Changing a nanobody against a carboxypeptidase regulatory-like domain

The target is a carboxypeptidase regulatory-like domain-containing protein from Eubacteriales, possibly just one domain of it.

Target sequence: MAYAVIKGLVRDTSRAPVREAVVILERLVPVYNEDLQEEDFSGVYLGHTLTNRYGEFCFPVSDRTSTYRIKVFDNGHGEGRLQ

The site lies mostly on beta strands and offers nonpolar side chains, backbone hydrogen-bonding groups and charges of both signs. The binder is a 126-residue nanobody that meets it with all three CDR loops.

Starting binder: QVQLVESGGGLVQAGDSLRLSCAASGRTSDIEIMAWFRQAPGKEREFVAAIIVIVGIEYYADSVRGRFTISKDNAKNTVNLRMNSLKSEDTAIYYCAADVDSRYATRRSARGYDYWGQGTQVTVSS

The two are predicted to dock like this:
Amino acid sequence: MAYAVIKGLVRDTSRAPVREAVVILERLVPVYNEDLQEEDFSGVYLGHTLTNRYGEFCFPVSDRTSTYRIKVFDNGHGEGRLQ
Amino acid sequence: QVQLVESGGGLVQAGDSLRLSCAASGRTSDIEIMAWFRQAPGKEREFVAAIIVIVGIEYYADSVRGRFTISKDNAKNTVNLRMNSLKSEDTAIYYCAADVDSRYATRRSARGYDYWGQGTQVTVSS
Repeated sequence: MAYAVIKGLVRDTSRAPVREAVVILERLVPVYNEDLQEEDFSGVYLGHTLTNRYGEFCFPVSDRTSTYRIKVFDNGHGEGRLQ
Repeated sequence: QVQLVESGGGLVQAGDSLRLSCAASGRTSDIEIMAWFRQAPGKEREFVAAIIVIVGIEYYADSVRGRFTISKDNAKNTVNLRMNSLKSEDTAIYYCAADVDSRYATRRSARGYDYWGQGTQVTVSS
């Protein structure tokens, strides 16, 4: 079974790298939305990383057939610590 | 469809500690960030602290760093703000806020939060 790498860049509107942004990887799975009475998607957390000094991130994944979602949390003026 | 209810505010003296709680109910599985903001009389609402729910990463305003601690209680869907070494400048209405289901979020802007509590008053006498 081969694996793949999900990777990308995070930049602000001036195209400068966004360093130490928290990047979260989720797998999207179908769920039934009782309120809307229709199929929807829920995100299953797989892991997180921080962007490096160039704004880069990557995730190795073993399932090439799944649909993934990336969420980014900007580390703007604040300092973040993983607890 | 998220409801937020703050509790734990009160009148205290400078140097005291106080613990605020924010209980979330409704579709809480969608919540990605929970935060505390505060608004002193005559001032704009300002960022205090935030936590990224799934990973527990914490952010603080410079004015509270080292004195306040945000934490999450997963079992109760509750986010707490422990406030130590309180100062008169900390007097404000404290609001809990939540951001849901966002692909890109900034944690310091009130405009980035979808749901808000009614607020709890904290008064620090000098």

All structures and outcomes here are computed, not measured. Numbering runs sequentially along each chain, without an antibody scheme. Each mutant is made from and compared with the incumbent, the best design so far. Changed residues belong to the binder, and the residues they touch belong to the target.

The first mutant is S102Q+R103K+Y104G, in CDR3. Ser102 grazes Lys71, Arg103 makes a backbone hydrogen bond with Val72, and Tyr104 packs against Val72 and Asp74, hydrogen-bonding to the latter. Would dropping this mutant from the panel mean missing a better binder?

Prediction: No, it binds about the same, and the incumbent stays. The pose shifts, Lys103 loses steady contact, Gly104 only skims the target, and the binder's Ala105 loses its backbone bonds and packing. These losses leave the even outcome unexplained.

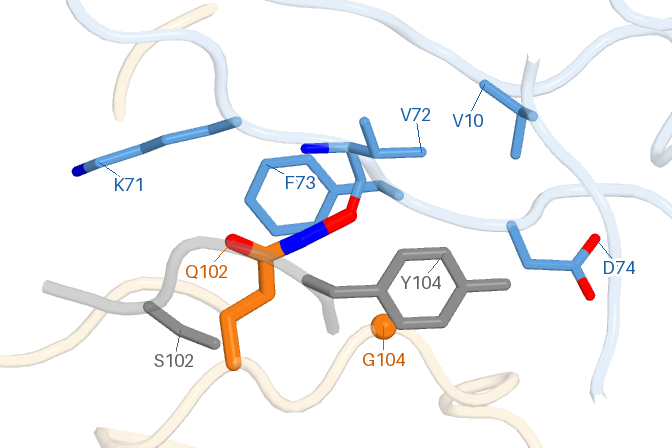
Y104G and S102Q near target Lys71, Val72 and Asp74, with old side chains gray, new ones orange and target residues blue. Each close-up shows one of several predicted models, with close polar atoms joined by dashes; a bond that most other predictions lack is treated as absent in the text.

In CDR1, Glu32 lies against Lys71 and Phe73 and forms a salt bridge with Lys71. In CDR2, Val55 rests on Tyr45 and His48. Does E32D+V55I improve, impair or maintain binding?

Prediction: It likely improves binding and becomes the incumbent. Asp32 keeps the same contacts, while Ile55 also reaches Ile24. Elsewhere, binder Tyr104 gains target Val10, and binder Arg108 hydrogen-bonds to target His77. Fuller nonpolar packing may help, but neither change is tested alone.

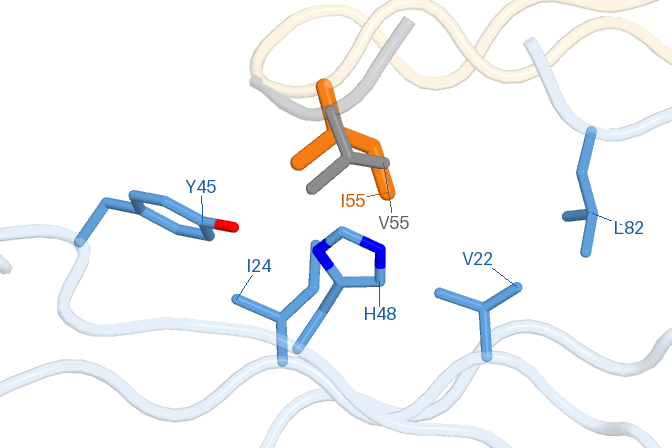
V55I beside target Ile24, Tyr45 and His48.

Tyr59 in CDR2 leans on Asn75, and Tyr104 touches Val10, Val72 and Asp74. How does predicted affinity respond to Y59H+Y104L?

Prediction: It falls, and no reliable pose emerges. Leucine cannot supply tyrosine's side-chain hydrogen bond, but the earlier Gly104 mutant managed without it, so His59 may share the blame.

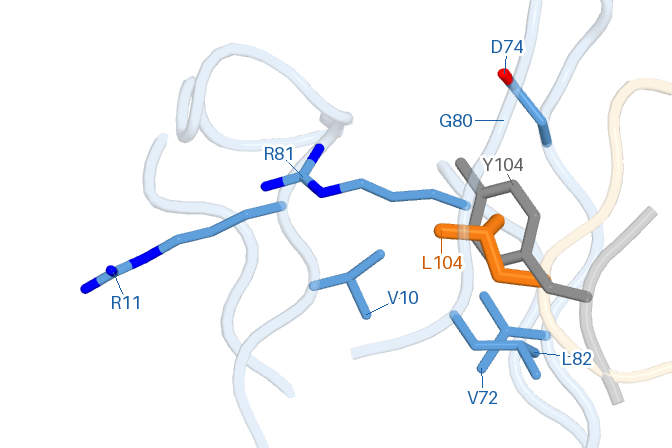
Y104L near target Val10, Val72 and Asp74.

Ile52 in CDR2 sits against Val22 and Phe73. If you tried I52T, what would you anticipate?

Prediction: A steep decline, with no trustworthy pose. This lone change probably fails by placing a polar hydroxyl against a nonpolar patch.

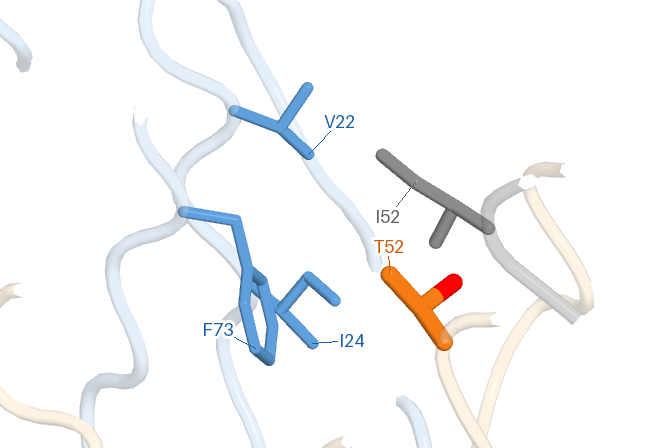
I52T with target Val22, Ile24 and Phe73.

Asp101 in CDR3 only brushes Lys71 in the incumbent. Does D101N favour or disfavour binding?

Prediction: It does neither, so the incumbent stays. Asn101 hydrogen-bonds to Lys71, but binder Arg108 loses its bond to target His77. The gain may simply be offset by that loss or by giving up a negative charge near basic residues.

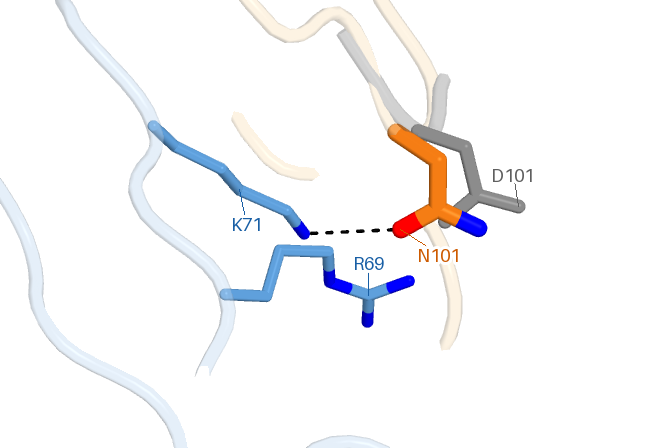
D101N beside target Arg69 and Lys71.

Asp32 holds the salt bridge to Lys71 and touches Phe73, while Ile57 in CDR2 contacts Val22. Would leaving out D32P+I57L cost us a better binder?

Prediction: No, binding declines sharply, and the pose is uncertain. Proline cannot form the salt bridge and constrains the backbone, a plausible cause, though Leu57 may contribute.

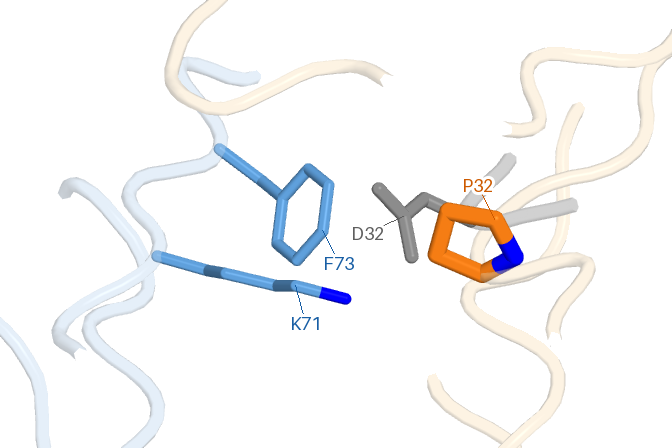
D32P next to target Lys71 and Phe73.

In CDR3, Asp101 grazes Lys71, Thr106 grazes Asp74, and Arg107 now only skims Phe73, Asp74 and Gly76. What is your estimate for D101N+T106N+R107I?

Prediction: Binding likely improves greatly, making this the incumbent. Ile107 packs against Phe73, Asp74 and Asn75 and makes a backbone hydrogen bond with Asp74. Asn101 bonds to Lys71, Asn106 stays peripheral, and binder residues 57, 104 and 108 each shed a contact. Since D101N alone was neutral, the better-seated Ile107 is the likeliest contributor, though it is not isolated.

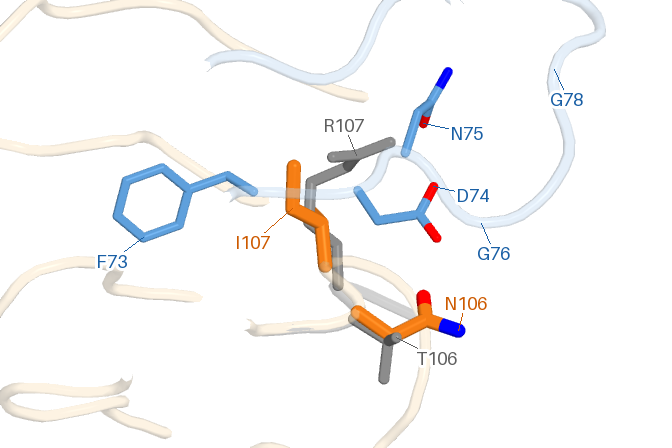
R107I and T106N near target Phe73, Asp74 and Asn75.

Ile52 covers Val22 and Phe73, Arg103 pairs with the backbone of Val72, and Tyr104 touches Val72 and Asp74. What happens to predicted affinity with I52R+R103L+Y104S?

Prediction: It falls a long way, leaving no dependable pose. A long, charged arginine probably suits the nonpolar patch no better than threonine did, but the CDR3 changes may also matter.

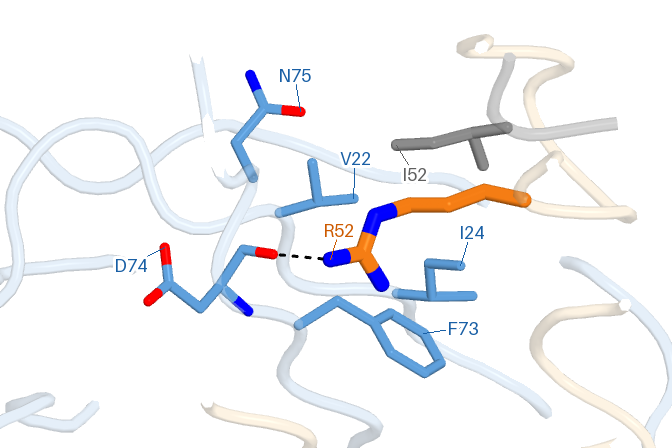
I52R among target Val22, Ile24 and Phe73.

Arg27 in CDR1 barely reaches Asn33, Asn101 bonds to Lys71, and Ile107 lies along Phe73, Asp74 and Asn75. What would you expect from R27F+N101K+I107L?

Prediction: A decline. Leu107 preserves its predecessor's contacts, whereas Phe27 and Lys101 make no steady ones. Lysine may be unwelcome near the target's positive Arg69 and Lys71, although the three effects cannot be separated.

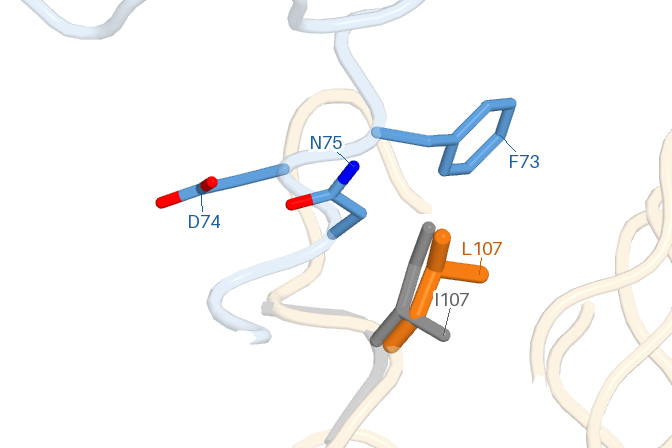
I107L against target Phe73, Asp74 and Asn75.

Ser102 in CDR3 makes only glancing contact with Lys71. Does S102Q by itself favour binding?

Prediction: It neither helps nor hurts, and is not kept. Gln102 is just as marginal, suggesting that this side chain has little role at the interface.

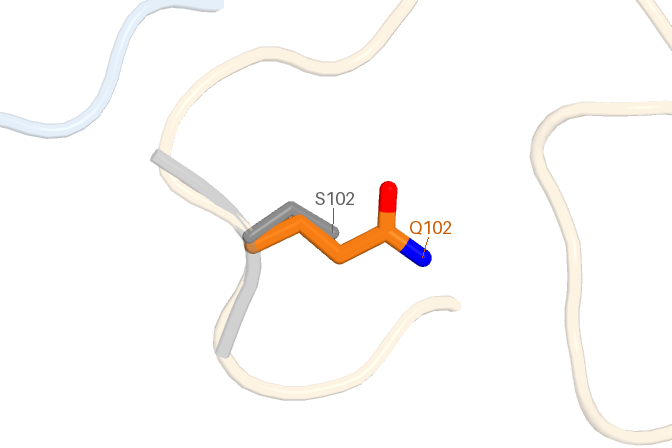
S102Q, with no target residue close enough to be drawn.

Ile52 contacts Val22 and Phe73, and Arg103 holds Val72 through its backbone. If I52V+R103L were dropped, would a better binder be missed?

Prediction: No, it binds about the same. Val52 keeps Phe73 but loses Val22. Leu103 retains the backbone bond and adds packing on Arg69, while binder Asn101 loses its bond to target Lys71. Valine is about threonine's size, so polarity probably explains the earlier I52T result.

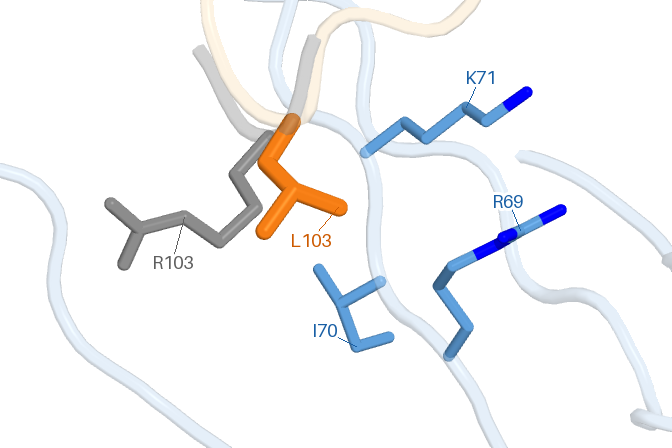
R103L near target Arg69, Ile70 and Lys71.

Ile55 nestles against Ile24, Tyr45 and His48, and Asn106 brushes Asp74. Is I55M+N106D likely to improve, impair or maintain binding?

Prediction: It likely impairs binding. Met55 loses Tyr45, and Asp106, still barely in contact, brings a negative charge near Asp74. Either poorer packing or repulsion could be responsible.

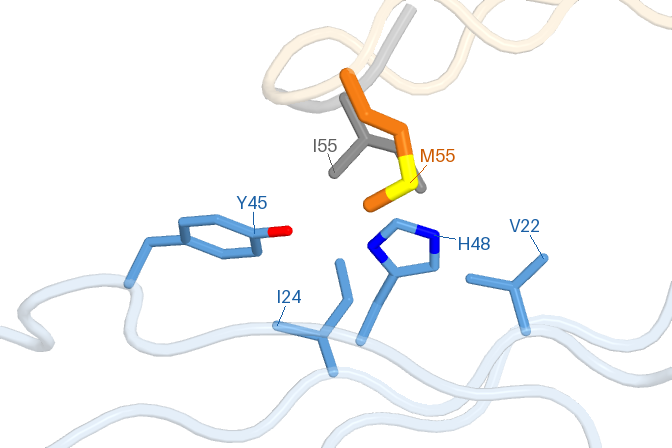
I55M with target Ile24, Tyr45 and His48.

Ile54 in CDR2 rests on Tyr45, and Ala105 in CDR3 makes backbone hydrogen bonds with Val72 and Asp74. How does I54W+A105E affect predicted affinity?

Prediction: It falls steeply. Trp54 finds no steady contact. Glu105 keeps the backbone bonds and packs on Phe73, while binder Ile107 loses target Asn75. Tryptophan may be too bulky, and a carboxylate may be costly to bury against an aromatic ring.

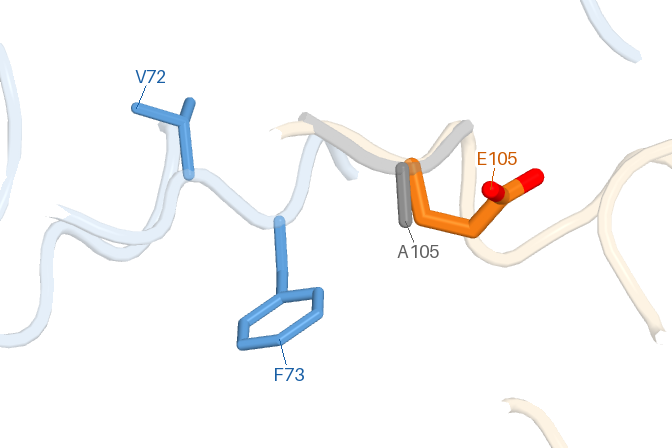
A105E beside target Val72 and Phe73.

Asp32 engages Lys71 and Phe73. In CDR2, Glu58 grazes Leu82 and Tyr59 packs on Asn75. What outcome would you anticipate for D32E+E58L+Y59L?

Prediction: A large decline. Glu32 and Leu59 keep the old contacts, Leu58 has no steady partner, and binder Asn101 loses its bond to target Lys71. The contacts do little to explain so large a drop, though both mutants that replace Tyr59 fare worse.

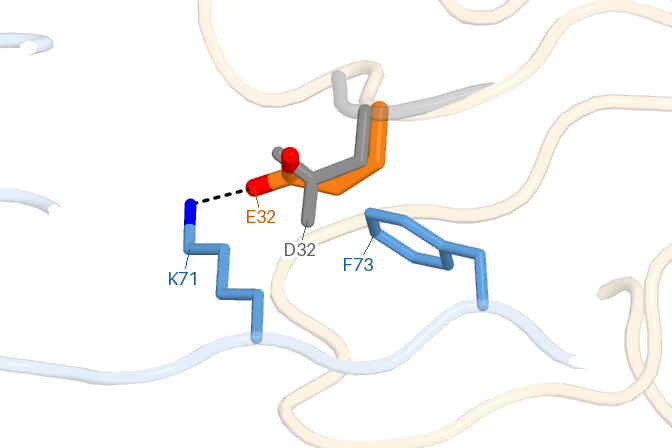
D32E next to target Lys71 and Phe73.

Ile55 spans Ile24, Tyr45 and His48, and Asn101 bonds to Lys71. Does I55S+N101E favour or disfavour binding?

Prediction: It strongly disfavours binding. Ser55 keeps only Tyr45, and Glu101 makes no steady contact despite the positive charges nearby. Serine is probably too small and polar for its patch, though Glu101 may add to the loss.

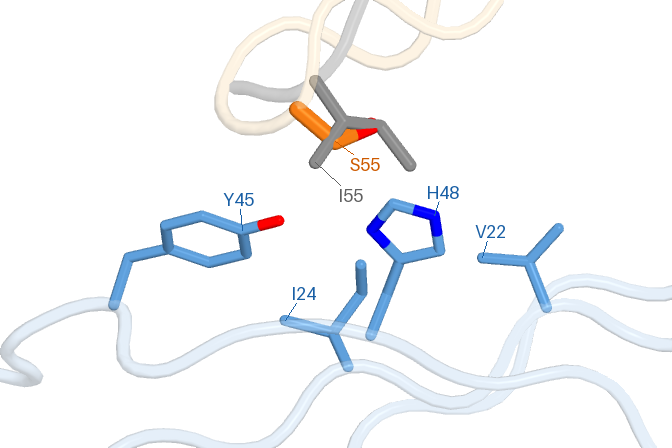
I55S near target Ile24, Tyr45 and His48.

Ile33 in CDR1 packs on Phe73, and Ile55 on Ile24, Tyr45 and His48. Arg108 in CDR3 hydrogen-bonds to Asn75 and lies against it and His77. Would omitting I33T+I55L+R108E mean overlooking a better binder?

Prediction: No, it binds about the same. Leu55 keeps all three partners, Thr33 only grazes Phe73, and Glu108 retains just the packing on Asn75. Binder Ile57 regains target Val22. The lost contacts appear dispensable in this combination.

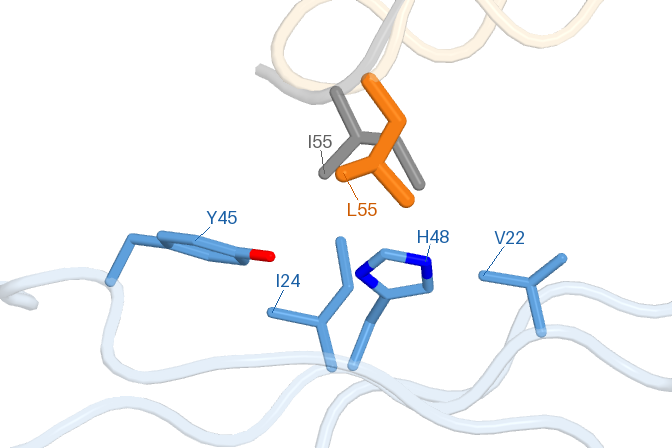
I55L against target Ile24, Tyr45 and His48.

Ala105 is tied to Val72 and Asp74 by backbone hydrogen bonds. Would you expect A105V to improve, impair or maintain binding?

Prediction: It likely improves binding and becomes the incumbent. Val105 keeps both bonds and adds packing on Phe73. Glu105 also reached that ring, but valine does so without a charge, and its branched shape suits strand-like pairing, which may explain the gain.

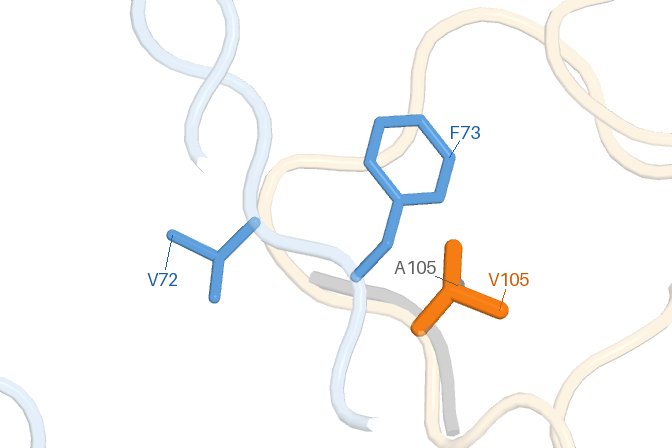
A105V beside target Val72 and Phe73.

The best design overall carries E32D+V55I+D101N+A105V+T106N+R107I. It is predicted to bind far better than the start, with moderate confidence in the modelled interface.

Final binder: QVQLVESGGGLVQAGDSLRLSCAASGRTSDIDIMAWFRQAPGKEREFVAAIIVIIGIEYYADSVRGRFTISKDNAKNTVNLRMNSLKSEDTAIYYCAADVNSRYVNIRSARGYDYWGQGTQVTVSS

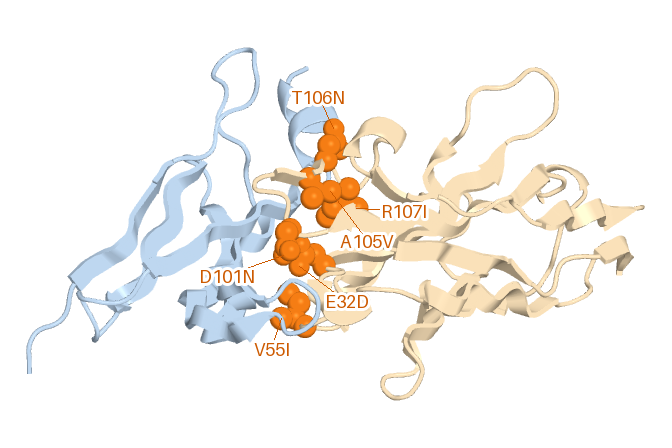
The whole final complex, with the target pale blue, the binder pale orange and side chains that differ from the start as orange spheres.

The predictions favour a binder that pairs its CDR3 backbone, at positions 103, 105 and 107, with target Val72 and Asp74, and surrounds target Phe73 with nonpolar side chains. The favoured choices are isoleucine at 52, where valine seems tolerable, valine at 105 and isoleucine at 107. Isoleucine or leucine at binder position 55 suits target Tyr45 and His48, with binder Ile54 alongside.

Among the binder's polar residues, the models favour Asp32 for its salt bridge to target Lys71, despite the like charge of target Glu26 nearby. Asn101 can hydrogen-bond to target Arg69 and Lys71, though it brings no gain alone. Tyr59 and Tyr104 are prudent to keep, while binder positions 33, 102, 103 and 108 appear to accept other side chains.

The clearest thing to avoid is a polar residue at binder position 52. On the weaker evidence of combined changes, the predictions also disfavour proline at 32, tryptophan at 54, serine or methionine at 55, lysine or glutamate at 101, and acidic residues at 105 or 106.